# Editing a nanobody against a DUF4913 protein

A lone tryptophan sits in a loop of this binding site, among alanine-rich helices and several acidic side chains. It belongs to the target, a DUF4913 domain-containing protein from Actinomycetes.

Target sequence: MTNQLAHFEPFPEPPALILEYIAARSAEDSVVDGPAPWDLGALSPELIQPMPAWLDSVCRWLNRTYAWQPQDVIPPCWTKHEGLGYEIAALAFARTDAFADAGSVVIWHEQYDRFVARMNRVLGKAGDECRVGRHEDRPARFQLAAWPAQAPGGDEEPLLTERVEETAG

Starting nanobody: EVQLVESGGGLVQAGGSLRLSCAASGFIFSILYMGWYRQAPGKQRVVVASISSRGTTSYPDSVKGRFTISRDNAKNTVYLQMNSLKPEDTAVYYCAKISLYGTPSGNHWGQGTQVTVSS

Co-folded model of the target and the binder:
């Protein structure tokens, strides 16, 4: 009667501003010399602004589609774990190109599986609380290490002395 | 193997309209992001419209409100409706698939279709 496969939910597409940026970079003669859109730390404020909402929709799609066990679930606080943010962006951008080719689709699924394993290492003990909506702050690895108090070059302030603002808003 | 054929260009008076077509073959059209680009003499090729596989569109400010991109996946065709044409819209127009890496990897630029807008 109906196609048993017709219920599958489509992957969330990037917002119009990101599509515009990608299309402009695709012009052979373009002077657009901006960073790759998955390089979150390099993006201008205008480009990063729509990314959290889109990537959050990607996370929810991944959870609904692939998360069979509690540890497979990407936590709603993923933006507060920088390594997860970069990996999620990479998976989202790579997915569209990967699904143009059957071999690449298989490889993308392998990379997703490995991402889940790395996610659990990044989250550690905090993962259980994060997944139920109670974000448990885990400092970046370099904040746990004893870094020299002096900046390189002797005359400059230390570059990595403390995280800027870790508020929920 | 992969072919994109633009058509529908021509000479039109300022304020007029044209509808460009891009017939695609040699790949699965429905999953591709597609764009219209233009190149005026002595200028760089620039994007003027883009459309995702499910119909999300984007336009630069210079053509927003005047140009409309659309797709017909059953016909493997992308369209560009150009209204309120201006002499500065004079260019060769090309269609191409969009790579998410921001480069035209695998893009096949055809001869395009000339649009000339007279004042």
């Amino acid at each position: 009667m109906t196609n048993q496969l017709a219920h599958f939910e489509p992957f969330p597409e990037p917002p119009a501003l990101i599509l515009e940026y990608i299309a402009a970079r695709s012009a052979e003669d373009s002077v657009v010399d901006g960073p790759a859109p998955w390089d979150l730390g390099a993006l201008s404020p205008e480009l990063i602004q729509p990314m959290p909402a889109w990537l959050d929709s990607v996370c929810r799609w991944l959870n609904r589609t692939y998360a069979w066990q509690p540890q497979d679930v990407i936590p709603p606080c993923w933006t507060k774990h920088e390594g997860l943010g970069y990996e999620i962006a990479a998976l989202a951008f790579a997915r569209t190109d990967a699904f143009a080719d059957a071999g690449s689709v298989v490889i993308w699924h392998e990379q997703y599986d490995r991402f889940v394993a790395r996610m659990n290492r990044v989250l550690g003990k905090a993962g259980d609380e994060c997944r139920v909506g109670r974000h448990e702050d885990r400092p970046a690895r370099f904040q746990l290490a004893a870094w020299p108090a002096q900046a390189p070059g002797g005359d400059e302030e230390p570059l990595l002395t403390e995280r800027v603002e870790e508020t929920a808003g | 193997e992969v072919q994109l054929v633009e058509s529908g260009g021509g000479l039109v008076q300022a304020g007029g309209s044209l509808r460009l077509s891009c017939a695609a073959s040699g790949f699965i059209f429905s999953i591709l992001y597609m764009g219209w680009y233009r190149q005026a003499p002595g200028k760089q090729r620039v994007v003027v419209a883009s459309i995702s596989s499910r119909g999300t569109t984007s336009y630069p400010d210079s053509v927003k409100g005047r140009f409309t991109i659309s797709r017909d996946n059953a016909k493997n065709t992308v369209y560009l409706q150009m209204n309120s044409l201006k002499p500065e819209d004079t260019a060769v127009y090309y269609c191409a698939k969009i790579s998410l890496y921001g480069t035209p990897s695998g893009n096949h630029w055809g001869q395009g279709t000339q649009v000339t807008v007279s004042s």

Every structure and binding change here was computed, and none was measured at the bench. Residues are numbered sequentially along each chain, without an antibody numbering scheme. Each round edited the incumbent, the best design so far.

## Round 1: I31V

The binder's Ile31, in CDR1, rested against the target's Ala100. Shortening it to valine left predicted binding about the same, so the start remained the incumbent. Val31 kept the contact, suggesting that the extra carbon was dispensable.

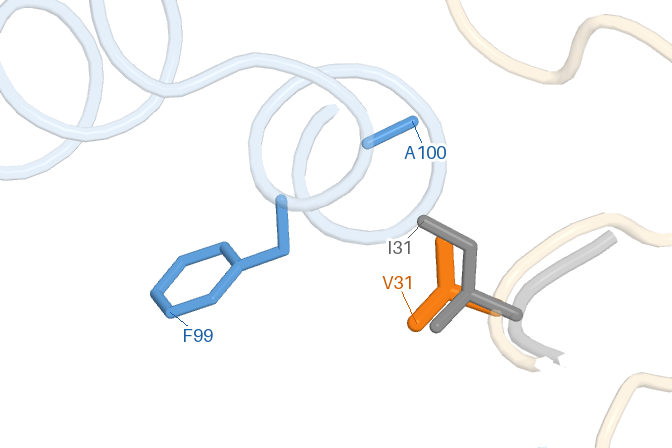
I31V beside target Phe99 and Ala100, with the old side chain gray, the new one orange and target residues blue. In every panel, a dashed line is a polar contact in that particular model; the text goes by what most predictions agree on, which may be fewer bonds.

## Round 2: T56Q

Thr56 in CDR2 lay against target Ala16. Glutamine had a neutral predicted effect and was not kept. It traded that packing for a hydrogen bond to the backbone of target Pro14, apparently an even exchange.

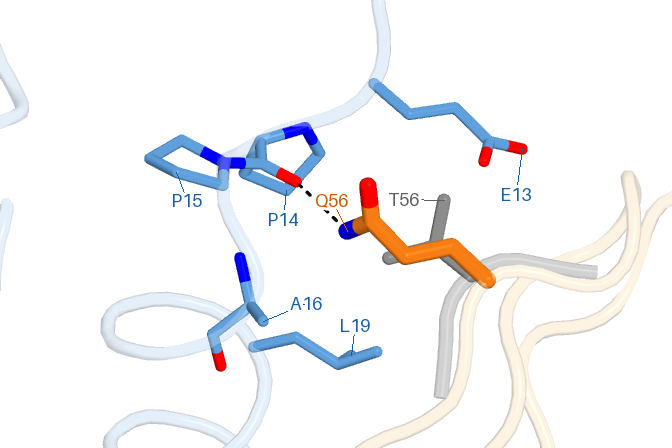
T56Q near target Glu13, Pro14 and Ala16.

## Round 3: T57F

Next door, Thr57 only grazed target Ala16. Phenylalanine made neither a better nor a poorer predicted binder, and the incumbent stood. The ring merely brushed target Ala16 and Leu19, probably burying too little surface to matter.

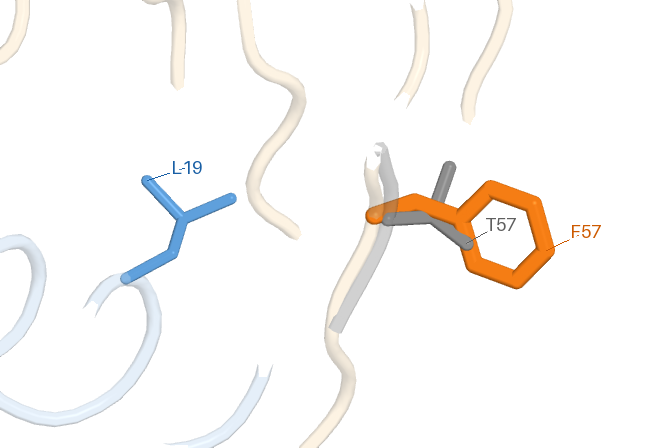
T57F near target Leu19.

## Round 4: I31V and S58Y

The valine edit beside target Ala100 returned, paired with tyrosine in place of CDR2's Ser58. That serine had packed against and hydrogen-bonded to target Ala16 and Glu20. The pair made a far better predicted binder and became the incumbent.

Val31 still touched Ala100, while Tyr58 lay against Glu20 without the serine's hydrogen bonds. The binder's Tyr33 left target Pro14 and Thr96 to meet Ala23 and hydrogen-bond to the Leu19 backbone. Since I31V alone had been neutral, S58Y was the likely driver, perhaps because its broad ring seated the binder better on the helix.

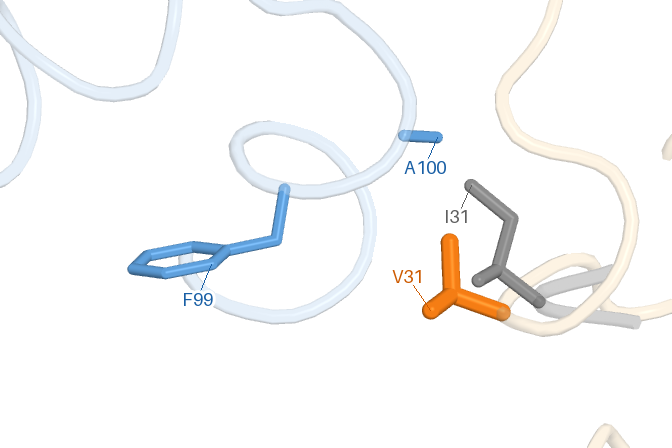
I31V beside target Phe99 and Ala100.

## Round 5: Y33R

Tyr33, in CDR1, now covered target Leu19 and Ala23 and held that backbone hydrogen bond. With arginine, the predicted effect was strongly negative, and tyrosine stayed. No reliable bound arrangement emerged, so new contacts could not be read. Burying a charge against those nonpolar side chains was a plausible cause.

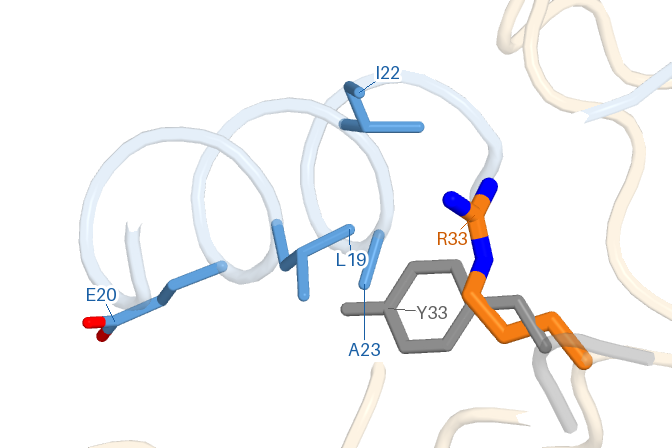
Y33R near target Leu19, Ile22 and Ala23.

## Round 6: I28S and R54K

Ile28 in CDR1 shared a backbone hydrogen bond with target Ala100, and Arg54 in CDR2 leaned on target Glu13. Serine and lysine together left predicted binding level, and neither was kept. Ser28 hardly reached Ala100, while Lys54 stayed on Glu13 and bonded to the backbone of target Phe11. Losses and gains may have cancelled.

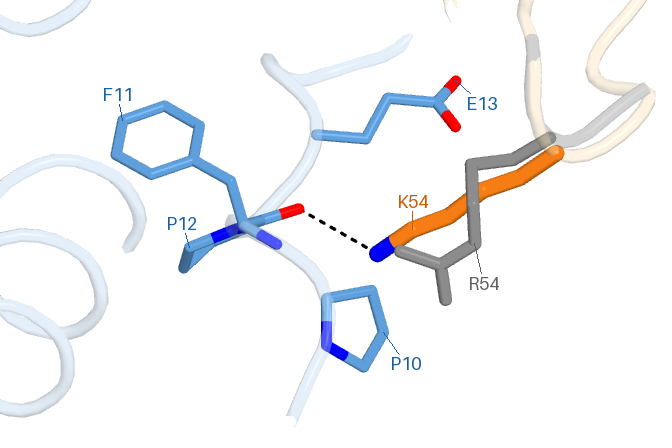
R54K near target Phe11 and Glu13.

## Round 7: T56H and P104Y

In the incumbent, Thr56 hydrogen-bonded to target Glu13 and touched Ala16 and Leu19, while CDR3's Pro104 skimmed target Ser26 and Glu28. The predicted effect of histidine and tyrosine was negligible, so the incumbent held. His56 kept Ala16 and found another acidic partner in target Glu20, plausibly an equivalent bond. Tyr104 remained peripheral.

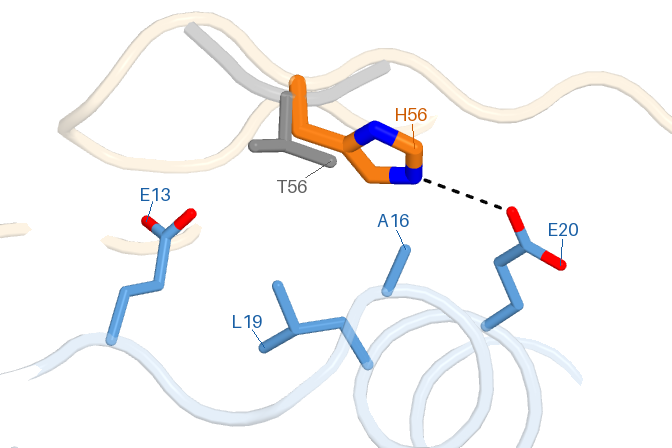
T56H among target Glu13, Ala16, Leu19 and Glu20.

## Round 8: S50Y

Ser50 in CDR2 made only glancing contact with target Ala23. Tyrosine here produced a far poorer predicted binder and was dropped.

Tyr50 covered target Leu19 and Ala23 and bonded to the Ala16 backbone. However, the binder's Tyr33 lost its Leu19 hydrogen bond and Ala23 contact, and framework Val47 lost target Ala24. The new ring seems to have made its contacts by crowding out its neighbors.

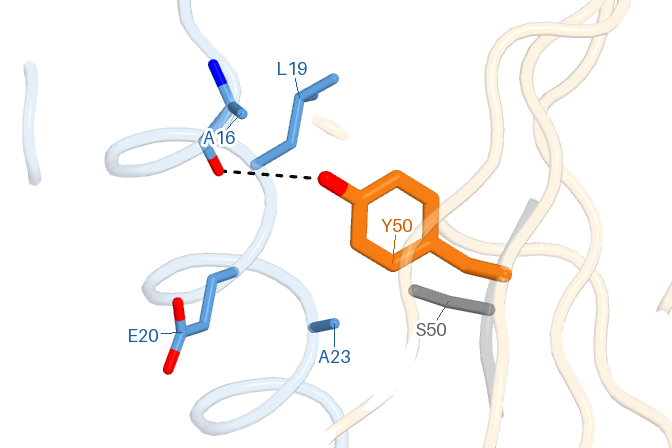
S50Y near target Ala16, Leu19 and Ala23.

## Round 9: Y33M and L100V

Tyr33 sat on target Leu19 and Ala23, while CDR3's Leu100 touched target Ile22 and Thr96 and bonded through its backbone to Asp97. Methionine and valine brought no real change in predicted binding and were set aside. Met33 lost the tyrosine's hydrogen bond but added Ile22, and Val100 kept the leucine's partners and added target Phe93. Both edits preserved hydrophobic packing, which may explain the tolerance.

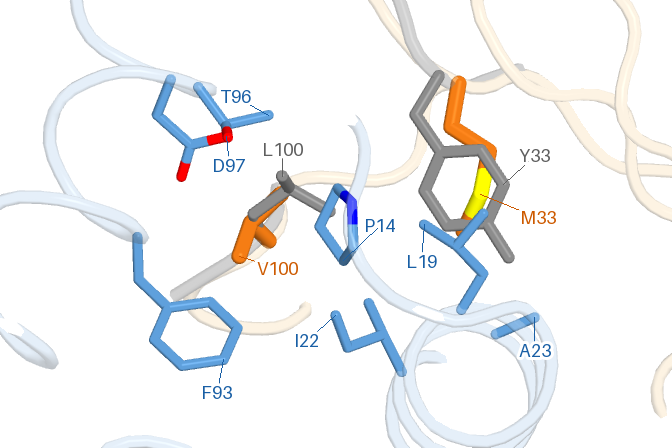
L100V and Y33M near target Leu19, Ile22, Ala23, Phe93 and Thr96.

## Round 10: T103G

Thr103 in CDR3 had no consistent contact with the target. The glycine variant was a better predicted binder and took over as incumbent. Gly103 only brushed target Arg25, so contacts did not explain the gain. Glycine's backbone freedom may have let the loop settle more comfortably.

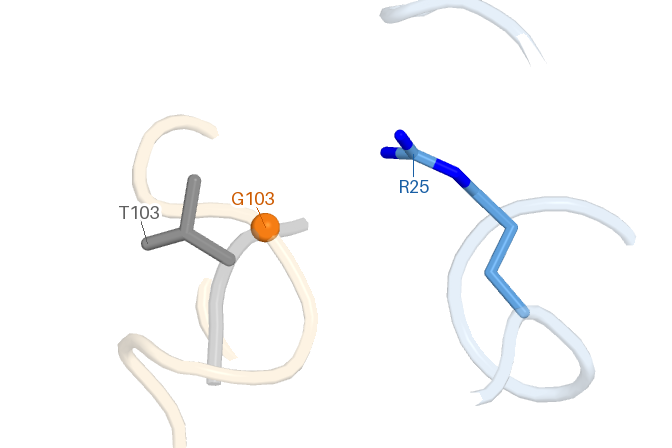
T103G near target Arg25.

## Round 11: L32A

Leu32 in CDR1 now pressed against target Ala100. Trimming it to alanine had a positive predicted effect, and the edit was carried forward. Ala32 scarcely met Ala100. Elsewhere, the binder's Leu100 gained target Phe93 and its Ile98 lost target Ala23. Removing bulk may have allowed a small, favorable repositioning.

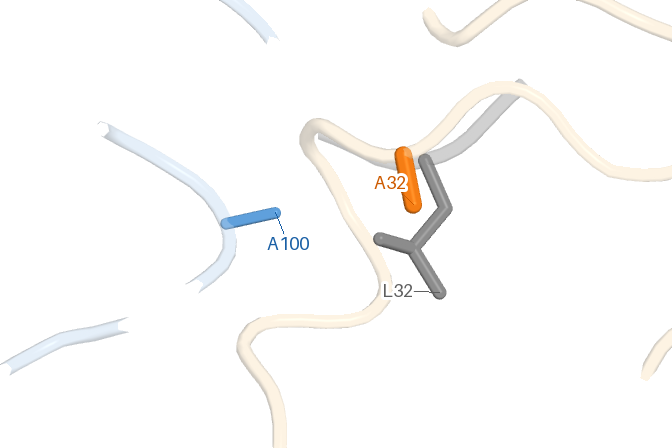
L32A beside target Ala100.

## Round 12: Y33L

Tyr33 still lay on target Leu19 and Ala23, hydrogen bond intact. Leucine proved a comparable predicted binder, leaving the incumbent in place. Leu33 made only faint contact with target Leu19 and Ile22, which suggested that neither the ring nor its hydrogen bond was essential.

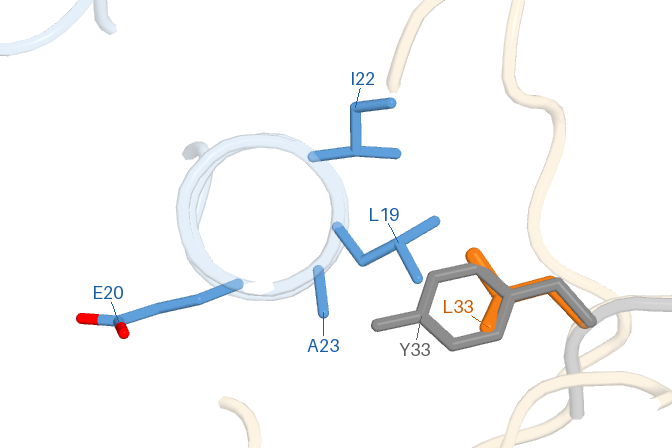
Y33L near target Leu19, Ile22 and Ala23.

## Round 13: Y101V

Tyr101 in CDR3 nestled against the site's tryptophan, Trp38, along with target Ala90, Phe93 and Ala94, and its backbone bonded to target Asp97. Predicted binding held steady with valine, which was not adopted. Val101 lost Ala90 but retained the rest, so a smaller hydrophobic group apparently sufficed.

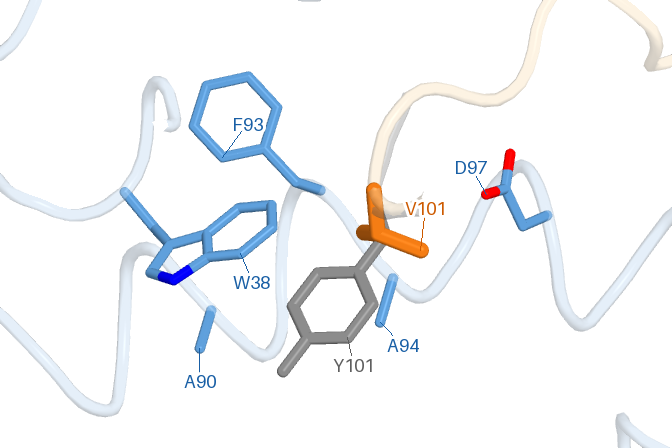
Y101V among target Trp38, Phe93, Ala94 and Asp97.

## Round 14: Y101Q and G103A

Glutamine replaced the same tyrosine, and alanine replaced Gly103, which lightly touched target Arg25. The predicted effect was neutral, and the incumbent remained. Gln101 packed only against target Ala94 but made backbone hydrogen bonds to Trp38 and Asp97, while the Ala103 backbone bonded to Arg25. Added polar contacts may have offset the lost packing.

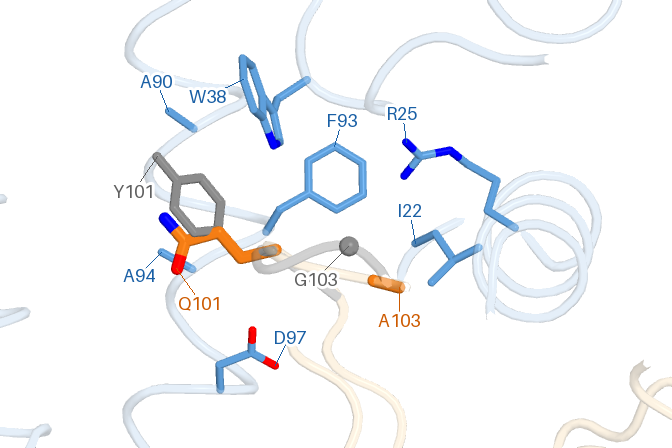
Y101Q and G103A near target Arg25, Trp38, Ala94 and Asp97.

## Round 15: Y33R

Arginine again replaced Tyr33 over target Leu19 and Ala23, this time with Ala32 and Gly103 in the binder. The result was a far poorer predicted binder, and it was discarded. Once more the complex could not be modelled with confidence, reinforcing the inference that this nonpolar patch accommodates a charge badly.

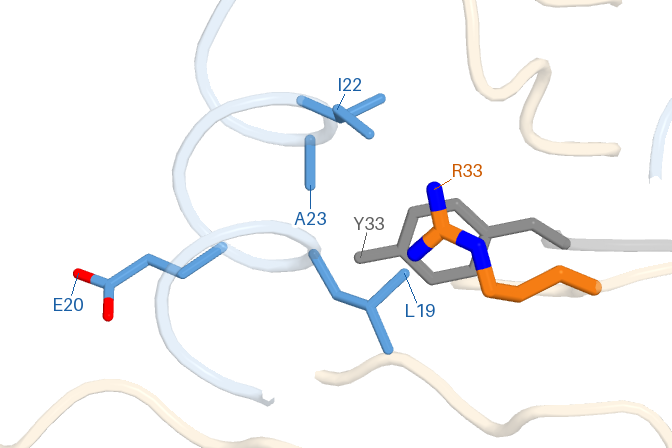
Y33R beside target Leu19, Glu20 and Ala23.

## Round 16: Y58R

Tyr58 rested on target Glu20. Changing it to arginine had a negative predicted effect, so tyrosine was retained. Arg58 formed a salt bridge with Glu20 and reached target Ala16, while the binder's Thr56 lost target Leu19. Both serine and arginine offered polar bonds here, yet the tyrosine designs fared better, suggesting that ring packing mattered more.

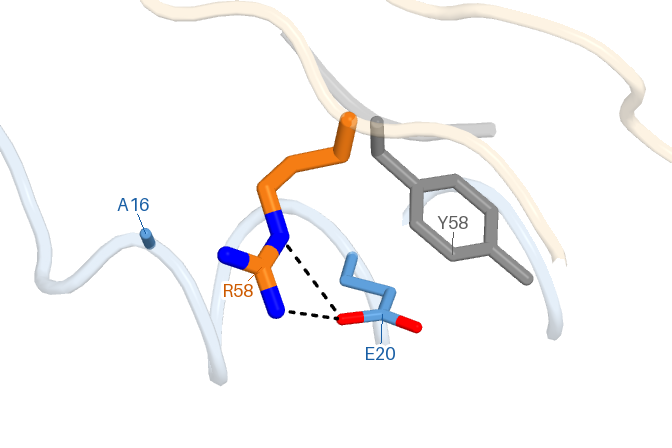
Y58R near target Ala16 and Glu20.

## Round 17: S52H and S99T

Ser52 in CDR2 hydrogen-bonded to target Glu13, and Ser99 in CDR3 to target Asp97. Histidine and threonine made a poorer predicted binder, and both serines stayed. His52 kept its bond and added packing on Glu13 and target Leu19, whereas Thr99 lost the Asp97 bond. That loss or crowding by histidine could have been responsible, as neither edit was tried alone.

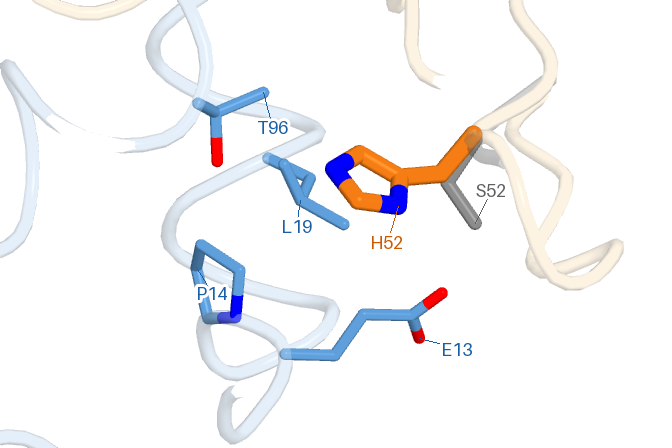
S52H near target Glu13 and Leu19.

## Round 18: T56R and Y101H

Thr56 contacted target Glu13, Ala16 and Leu19, and Tyr101 occupied the patch around target Trp38. The predicted effect of arginine and histidine was negative, and the pair was rejected.

Arg56 made a salt bridge with Glu13 and bonded to the target's Pro14 backbone, but left Leu19. His101 lost target Ala90, and the binder's Leu100 lost target Phe93. Reduced packing may have outweighed the charge pairing, though the cost could not be assigned to either edit.

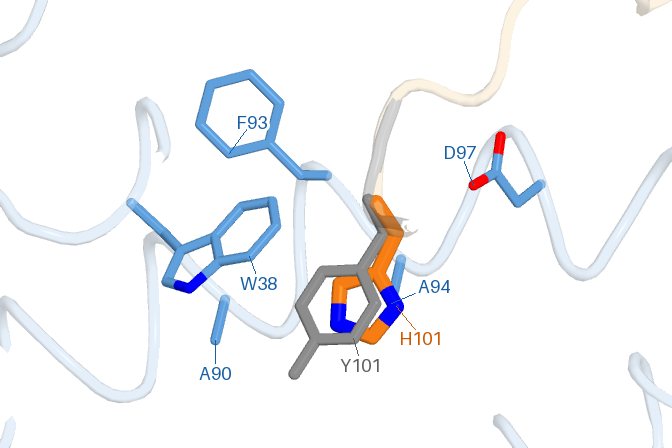
Y101H among target Trp38, Ala90, Phe93 and Ala94.

## The final design

The best design came from round 11 and carried I31V, L32A, S58Y and T103G. It was a far better predicted binder than the start, with a confidently modelled interface.

Final sequence: EVQLVESGGGLVQAGGSLRLSCAASGFIFSVAYMGWYRQAPGKQRVVVASISSRGTTYYPDSVKGRFTISRDNAKNTVYLQMNSLKPEDTAVYYCAKISLYGGPSGNHWGQGTQVTVSS

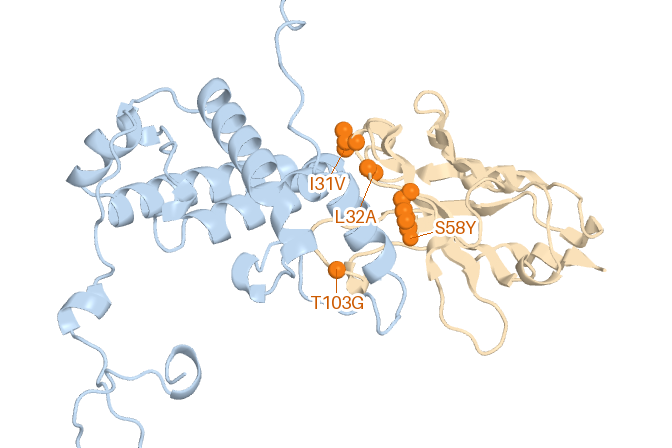
The final complex, with the target pale blue, the binder pale orange and side chains that differ from the start as orange spheres.

## What this target wants

Along the target helix from Ala16 to Ala24, the predictions favored hydrophobic and aromatic cover. The binder's Tyr58 lay on Glu20, its framework Tyr37 and Val47 met Ala23, and position 33 accepted tyrosine, leucine or, in a paired edit, methionine.

In CDR3, Leu100 and Tyr101 covered the target patch of Ile22, Trp38 and Phe93. Both tolerated smaller side chains, and their backbone bonds to target Asp97 persisted. Small hydroxyl residues at binder positions 52, 56 and 99 served the target's Glu13 and Asp97, while alanine at 32 and glycine at 103 were preferred to the larger originals.

The predictions argued most strongly against arginine at 33 and a bulky ring at 50. They also gave little reason to chase the target's acidic residues with arginine, since the variants with new salt bridges from positions 56 and 58 were both poorer predicted binders.